Minibinder mutations against a Photobacterium response regulator

The target is a putative two-component response regulatory protein from Photobacterium.

Target sequence: MPLIPIIICSDSQEEQRKIAQRVAIDFSVVIEVKFNQLAGILTQYPDTTIVTSWLQPCAELKEIIKLTSLNSTPLIVFIRKFNINTFNVLPDPEGYLLLPSTVDCEFETWIGRAKQVRDNQIKLTQEIADLEQKIMDKKWIDKAKGLLQKHHGLNENQAHEALRKAAMDNGLPMVKIARNLISALQKIEQ

Starting binder sequence: MTKEELVEEVMIRYNQGDVSFDELAAFLEEKLEEFKDDDEVLAFLKKMGLLNDKGKNRFEALQ

This is the structural model for those sequences.
Amino acid sequence: MPLIPIIICSDSQEEQRKIAQRVAIDFSVVIEVKFNQLAGILTQYPDTTIVTSWLQPCAELKEIIKLTSLNSTPLIVFIRKFNINTFNVLPDPEGYLLLPSTVDCEFETWIGRAKQVRDNQIKLTQEIADLEQKIMDKKWIDKAKGLLQKHHGLNENQAHEALRKAAMDNGLPMVKIARNLISALQKIEQ
Amino acid sequence: MTKEELVEEVMIRYNQGDVSFDELAAFLEEKLEEFKDDDEVLAFLKKMGLLNDKGKNRFEALQ
């Protein structure tokens, strides 16, 4: 198994050390890094989990949230001055944990939860992308059918069969035939 | 309880996930009456997806 560290990063060196000591109770490899080292660490350890503690939202913290989201890295964000404004200025915590520092923390449990939350976000993002593709394909096909009905006097069923036949004859998906038709006819109609 | 204490408690329970789902619902039902006229609290709960469009507890008002 590759070595999988827990990475600790904070705006306070003292807070960072405190968290690292507590995480080390349950995790054998704990690495403390400064903000400017984080991108390199994520490249070196792509399967890591990041635990952060910041006094309040700031540009560095927002960048950490963005970077970990792009890398699909599990992330815990502790805020020491937690309030409603904390929630309003940070990205919605759909892929990471956003917690007040006052929480009684069993790091093993929260790190496991952070992994679960990131995995769920990845699954949902894939499902949304798949649905958007399906919707786009249907949109192209429906538009092409509308143009066929307008330009050639076909009814709905006839337009559908014309696209189906063209797709079969050319060995192409219906959506590709539809897109080509729309491109050719849009300069004539509209 | 203060507005800040409510926000902290909601975030803790929310992050506990499915194990705490029934506990979060019960907590919200108890507290919504206390904070029902506080627009900032209601906006927070709505943004978390914990209220429906009528401002009721999502887990209670939808049944």

Every structure and every effect on binding here is a computational prediction, not a measurement.

1. Q: Where is the binder's N15Y variant predicted to land relative to the starting design? A: Below it. Binder N15, in helix 1, lies against target L97, L99 and W110. It hydrogen-bonds to the backbone of target L98 and, through its own backbone, to target R113. With tyrosine, the binder cannot be placed reliably. The ring is probably too large for a site that suits a short amide.

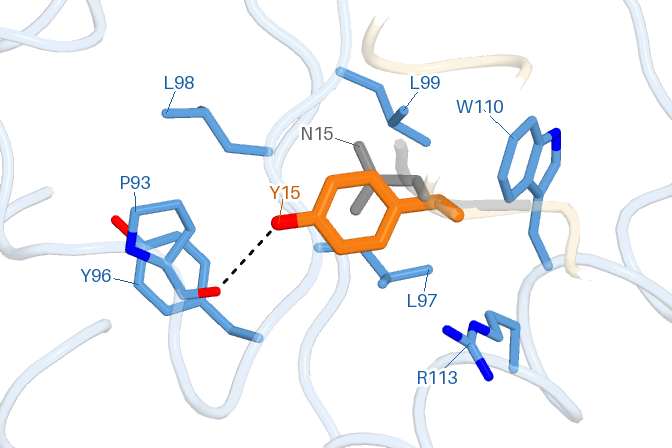
Binder N15Y, with the old side chain gray, the new one orange, and target residues including L98, W110 and R113 blue. These views use one predicted model apiece and draw its polar contacts as dashes; some don't hold up in repeat predictions, and the text doesn't count them.

2. Q: What is the predicted binding outcome of M48E? A: A reduction. Binder M48, in helix 3, rests on target F87, and the glutamate candidate has no dependable binding position. A likely cause is the cost of putting a charge against an aromatic surface.

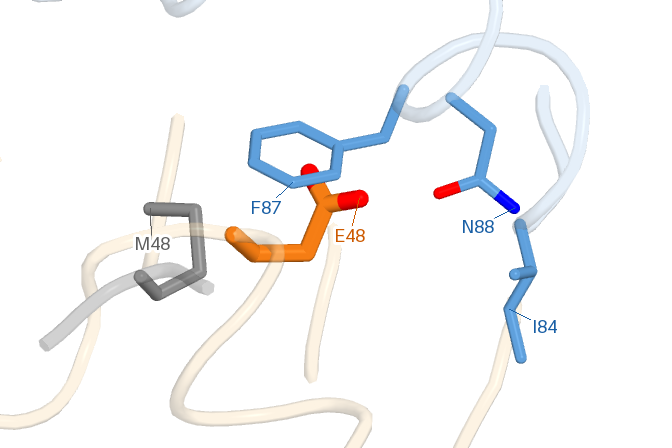
Binder M48E laid onto the earlier design's pose, near target I84, F87 and N88.

3. Q: If the K47M variant were made, would it be expected to lose grip on the target? A: No, its predicted grip tightens greatly. Binder K47, in helix 3, touches target F87 and forms a salt bridge with target D92. Methionine keeps only the F87 contact. Binder V7 now reaches F87 too, and binder M11 adds target L99 and P100, although binder E8 loses its hydrogen bond to target T102. A nonpolar neighbor for F87 appears to be worth more than the salt bridge. K47M is carried forward.

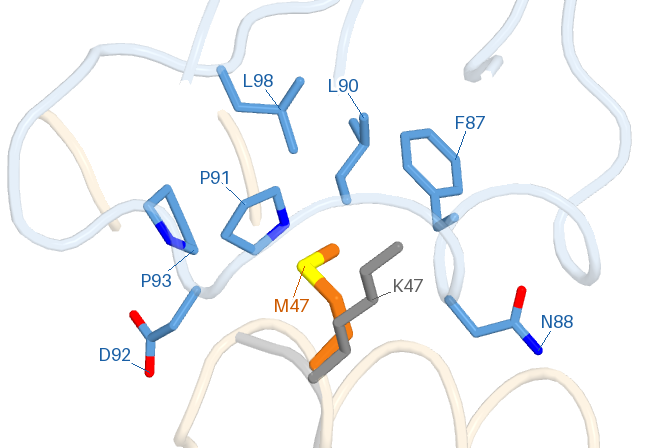
Binder K47M near target F87, L90 and D92, with the old binder laid onto the new pose.

4. Q: Does E40A weaken or strengthen the modelled grip? A: It weakens it. Binder E40, in helix 3, contacts target I84 and N85, while alanine reaches only I84. New contacts from binder E4 to target F82, and from binder V41 and F44 to target I84, do not compensate. The longer, polar side chain may better suit the edge of this hydrophobic patch.

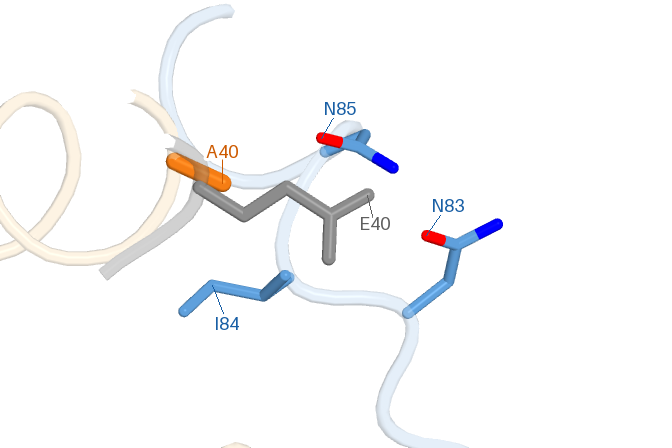
Binder E40A beside target N83, I84 and N85.

5. Q: Where does D39P land relative to the best design so far? A: Below it, by prediction. Neither side chain at this helix 3 position makes lasting contact with the target, and binder E4 gains a contact with target F82, so the contacts do not explain the drop. Proline may disturb the local backbone.

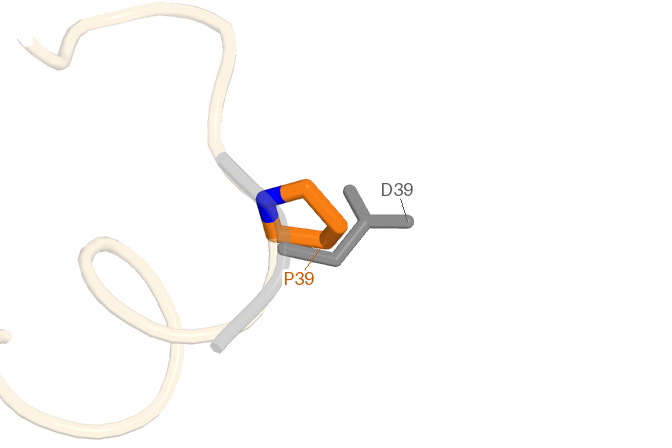
Binder D39P, with no target residue close enough to draw.

6. Q: What is the computed effect of N15K on binding? A: A large reduction. The mutation removes the asparagine that hydrogen-bonds to the backbone of target L98, and no trustworthy complex emerges. Since tyrosine also fares worse, the site seems to need a compact, neutral side chain that can pair with that backbone.

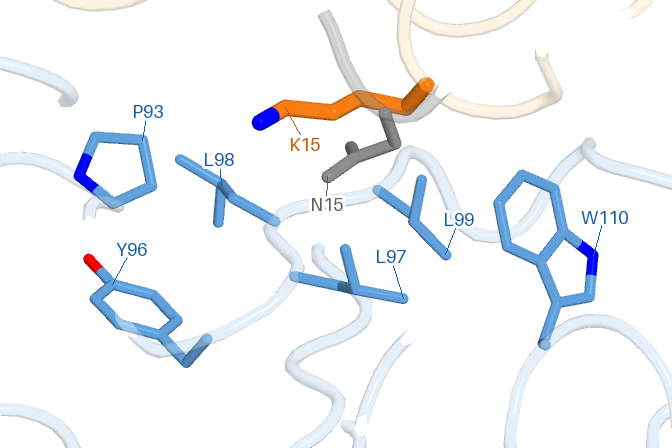
Binder N15K among target L97, L98, L99 and W110.

7. Q: Would the M48Y candidate lose grip on the target? A: Yes, its grip is predicted to loosen. In the best design so far, binder M48 sits against target P93. Tyrosine keeps that contact, touches target L98 and hydrogen-bonds to its backbone. Binder M47 also gains target P93, but binder Y14 loses it, and binder V7 leaves target F87. The ring may make its new bond at its neighbors' expense, whereas flexible, uncharged methionine fits among them.

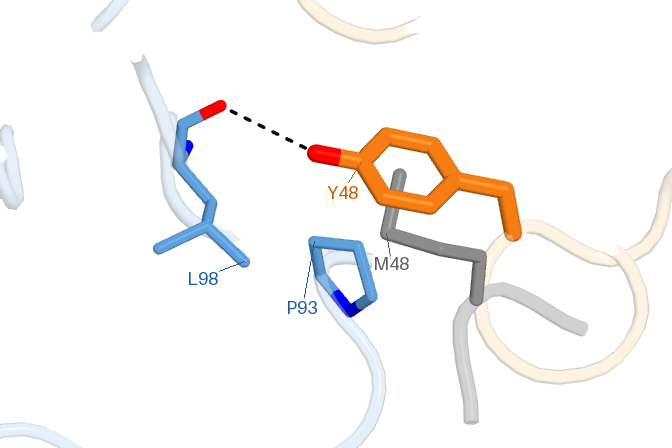
Binder M48Y beside target P93 and L98.

8. Q: Is M11Y expected to weaken or strengthen the binder's hold? A: To weaken it greatly. Binder M11, in helix 1, nestles among target F82, F87, L98, L99 and P100. With tyrosine, the binder's placement becomes uncertain. This hydrophobic hollow probably cannot accommodate a rigid ring with a polar tip.

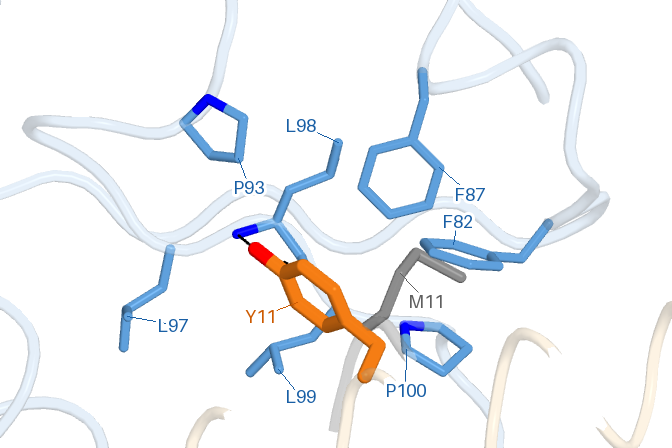
Binder M11Y among target F82, F87, L98, L99 and P100.

9. Q: Where does K3R stand against the best design so far? A: Above it in predicted binding. Both lysine and arginine at this helix 1 position touch target I84. Elsewhere, binder E8 regains its hydrogen bond to target T102, and binder E4 and V41 meet target F82 and I84, respectively. Binder N15 loses target L97, and binder E40 loses target I84. The benefit may come from small adjustments across the interface. K3R is carried forward alongside K47M.

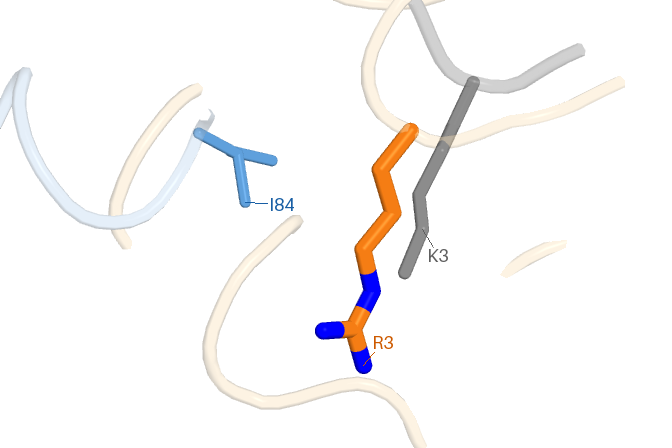
Binder K3R beside target I84.

10. Q: What does V7I do to predicted binding? A: It reduces it sharply. Binder V7, in helix 1, fits against target F82, I84 and F87. Isoleucine touches the same residues, and binder E40 regains target I84, so no lost contact accounts for the result. The extra carbon may crowd an already snug site.

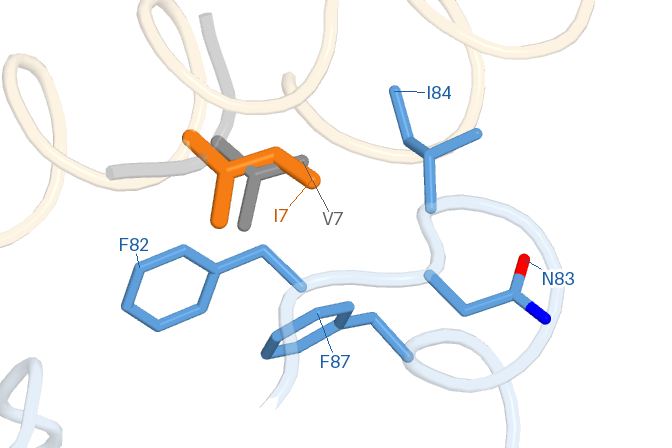
Binder V7I beside target F82, I84 and F87.

11. Q: If M47K were made, would the binder lose grip? A: Yes, its modelled grip loosens greatly. Binder M47 now lies against target F87 and L90. Restoring lysine recovers the salt bridge with target D92 but gives up L90, and the binder shifts. Despite some gains along helix 1, binder E4, V7 and M11 part from target F82, F87 and L99, respectively. This reversal supports the inference that position 47 is better nonpolar.

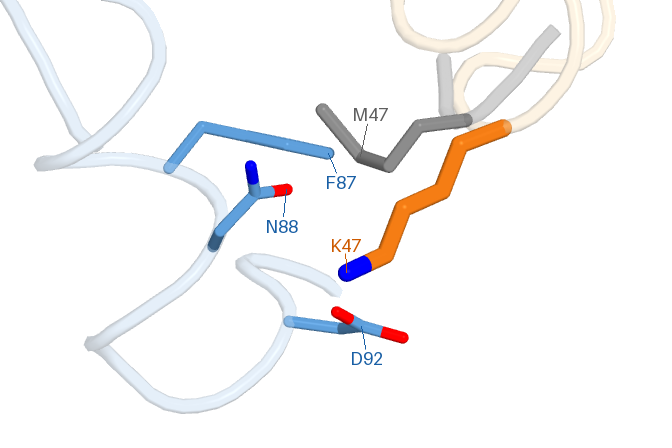
Binder M47K near target F87, N88 and D92, with the old binder laid onto the new pose.

12. Q: Does M11A strengthen or weaken the computed grip? A: It weakens it greatly. Methionine spans target F82, F87, L98, L99 and P100, and the alanine candidate finds no convincing way to dock. In this design, so short a side chain presumably leaves the hollow underfilled.

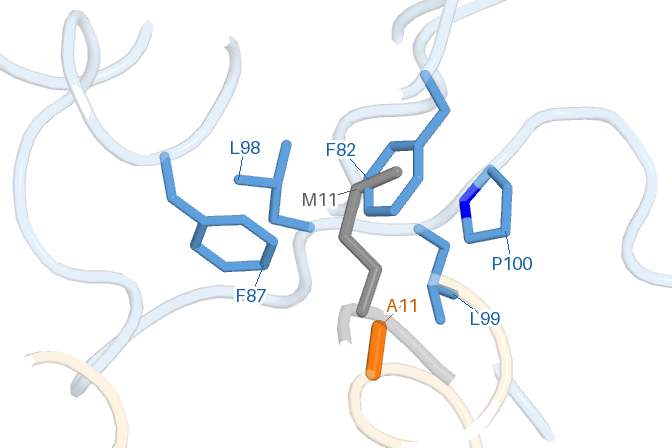
Binder M11A among target F82, F87, L98, L99 and P100.

13. Q: Where is G49R predicted to land relative to the best design so far? A: Above it. Binder G49, in helix 3, only grazes target D92, and arginine has no consistent target partner. Binder Y14 gains a hydrogen bond to the backbone of target P93, while binder I12 and N15 pick up target V103 and L97. Binder R3, E4 and V7 lose target I84, F82 and F87, respectively. The effect looks indirect: replacing flexible glycine may steady the helix and alter how the binder sits. G49R is carried forward.

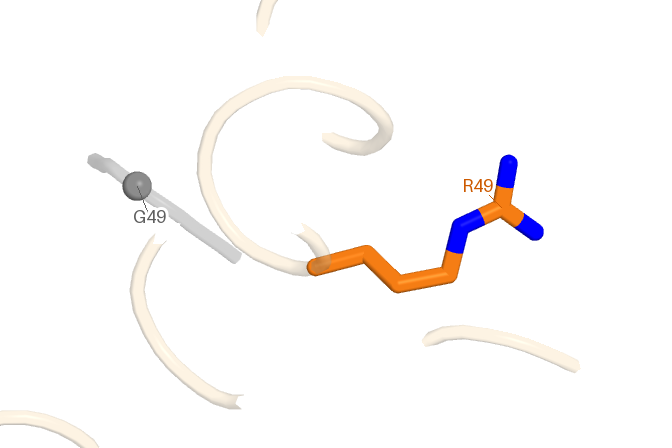
Binder G49R, with the old binder laid onto the new pose and no target residue close enough to draw.

14. Q: With G49R in place, what is the predicted binding outcome of M11A? A: No meaningful shift. Binder M11 now touches only target F82 and L98, and alanine touches target F82 and F87. Binder Y14 also meets F87 as binder F44 and L51 leave it. Methionine seems to carry less of this interface, which could explain why the same mutation is now tolerated. The best design so far keeps M11.

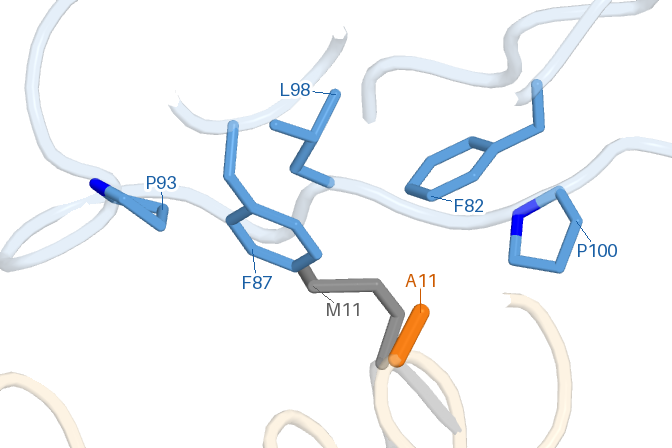
Binder M11A near target F82, F87, P93 and L98.

15. Q: Would Q63N cost the binder any grip? A: No, its expected grip stays about the same. Position 63 is in the binder's terminal loop, where neither amide keeps contact with the target. The mutation is not kept.

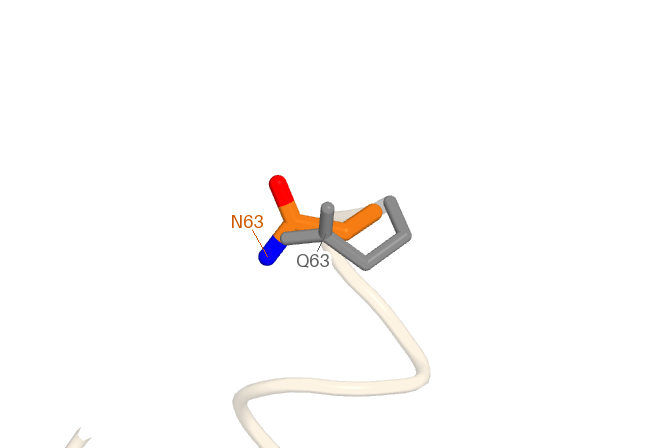
Binder Q63N, with no target residue near enough to show.

16. Q: Does I12E weaken or strengthen the predicted grip? A: It weakens it greatly. Binder I12, in helix 1, covers target P100 and V103, and glutamate retains only V103. Binder M11 picks up P100, while binder L51 trades target F87 for P93. A carboxylate is probably a poor match for this nonpolar surface.

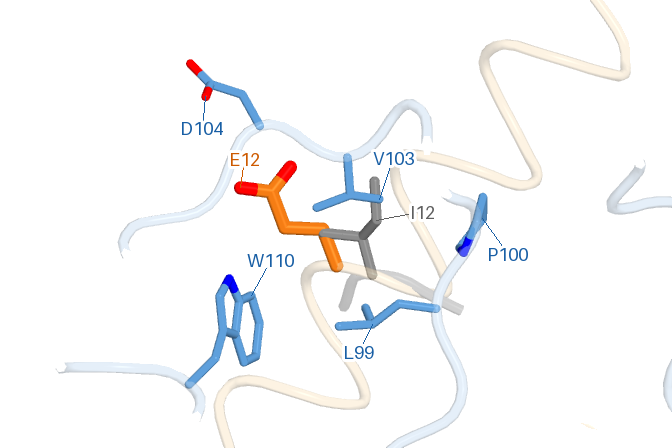
Binder I12E near target P100, V103, D104 and W110.

The best design overall is K3R + K47M + G49R, which is predicted to bind far better than the starting design, with a confidently modelled interface.

Final binder sequence: MTREELVEEVMIRYNQGDVSFDELAAFLEEKLEEFKDDDEVLAFLKMMRLLNDKGKNRFEALQ

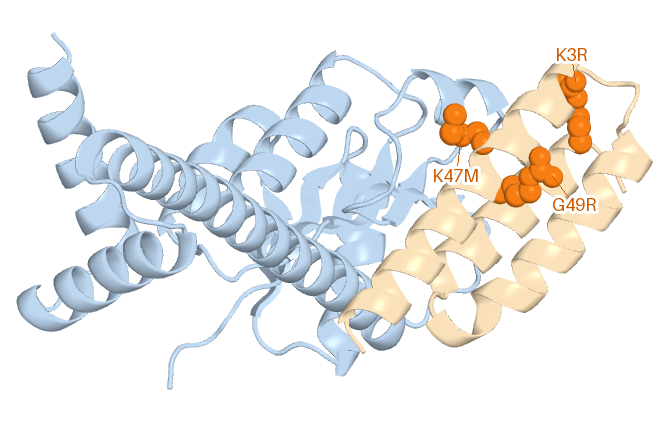
The whole final complex, with the target pale blue, the binder pale orange, and the side chains of K3R + K47M + G49R as orange spheres.

The predictions favor a binder that covers target F82, I84, F87, L98, P100 and V103 with nonpolar side chains of well-matched size. On binder helix 1, that means valine at 7, isoleucine at 12 and methionine at 11, where alanine is tolerated only once G49R is present. On helix 3, it means methionine at 47 and 48, next to target F87.

Among the binder's polar residues, the predictions favor asparagine at 15 to pair with the backbone of target L98, glutamate at 40, and arginine at 3 and 49, where the benefit seems indirect. The final model also links binder E8 to target T102, and binder K54 and R58 to target E94, though no mutation tests these positions. The binder changes to avoid are charge at 12, 15, 47 or 48, extra bulk at 7, 11, 15 or 48, and proline at 39.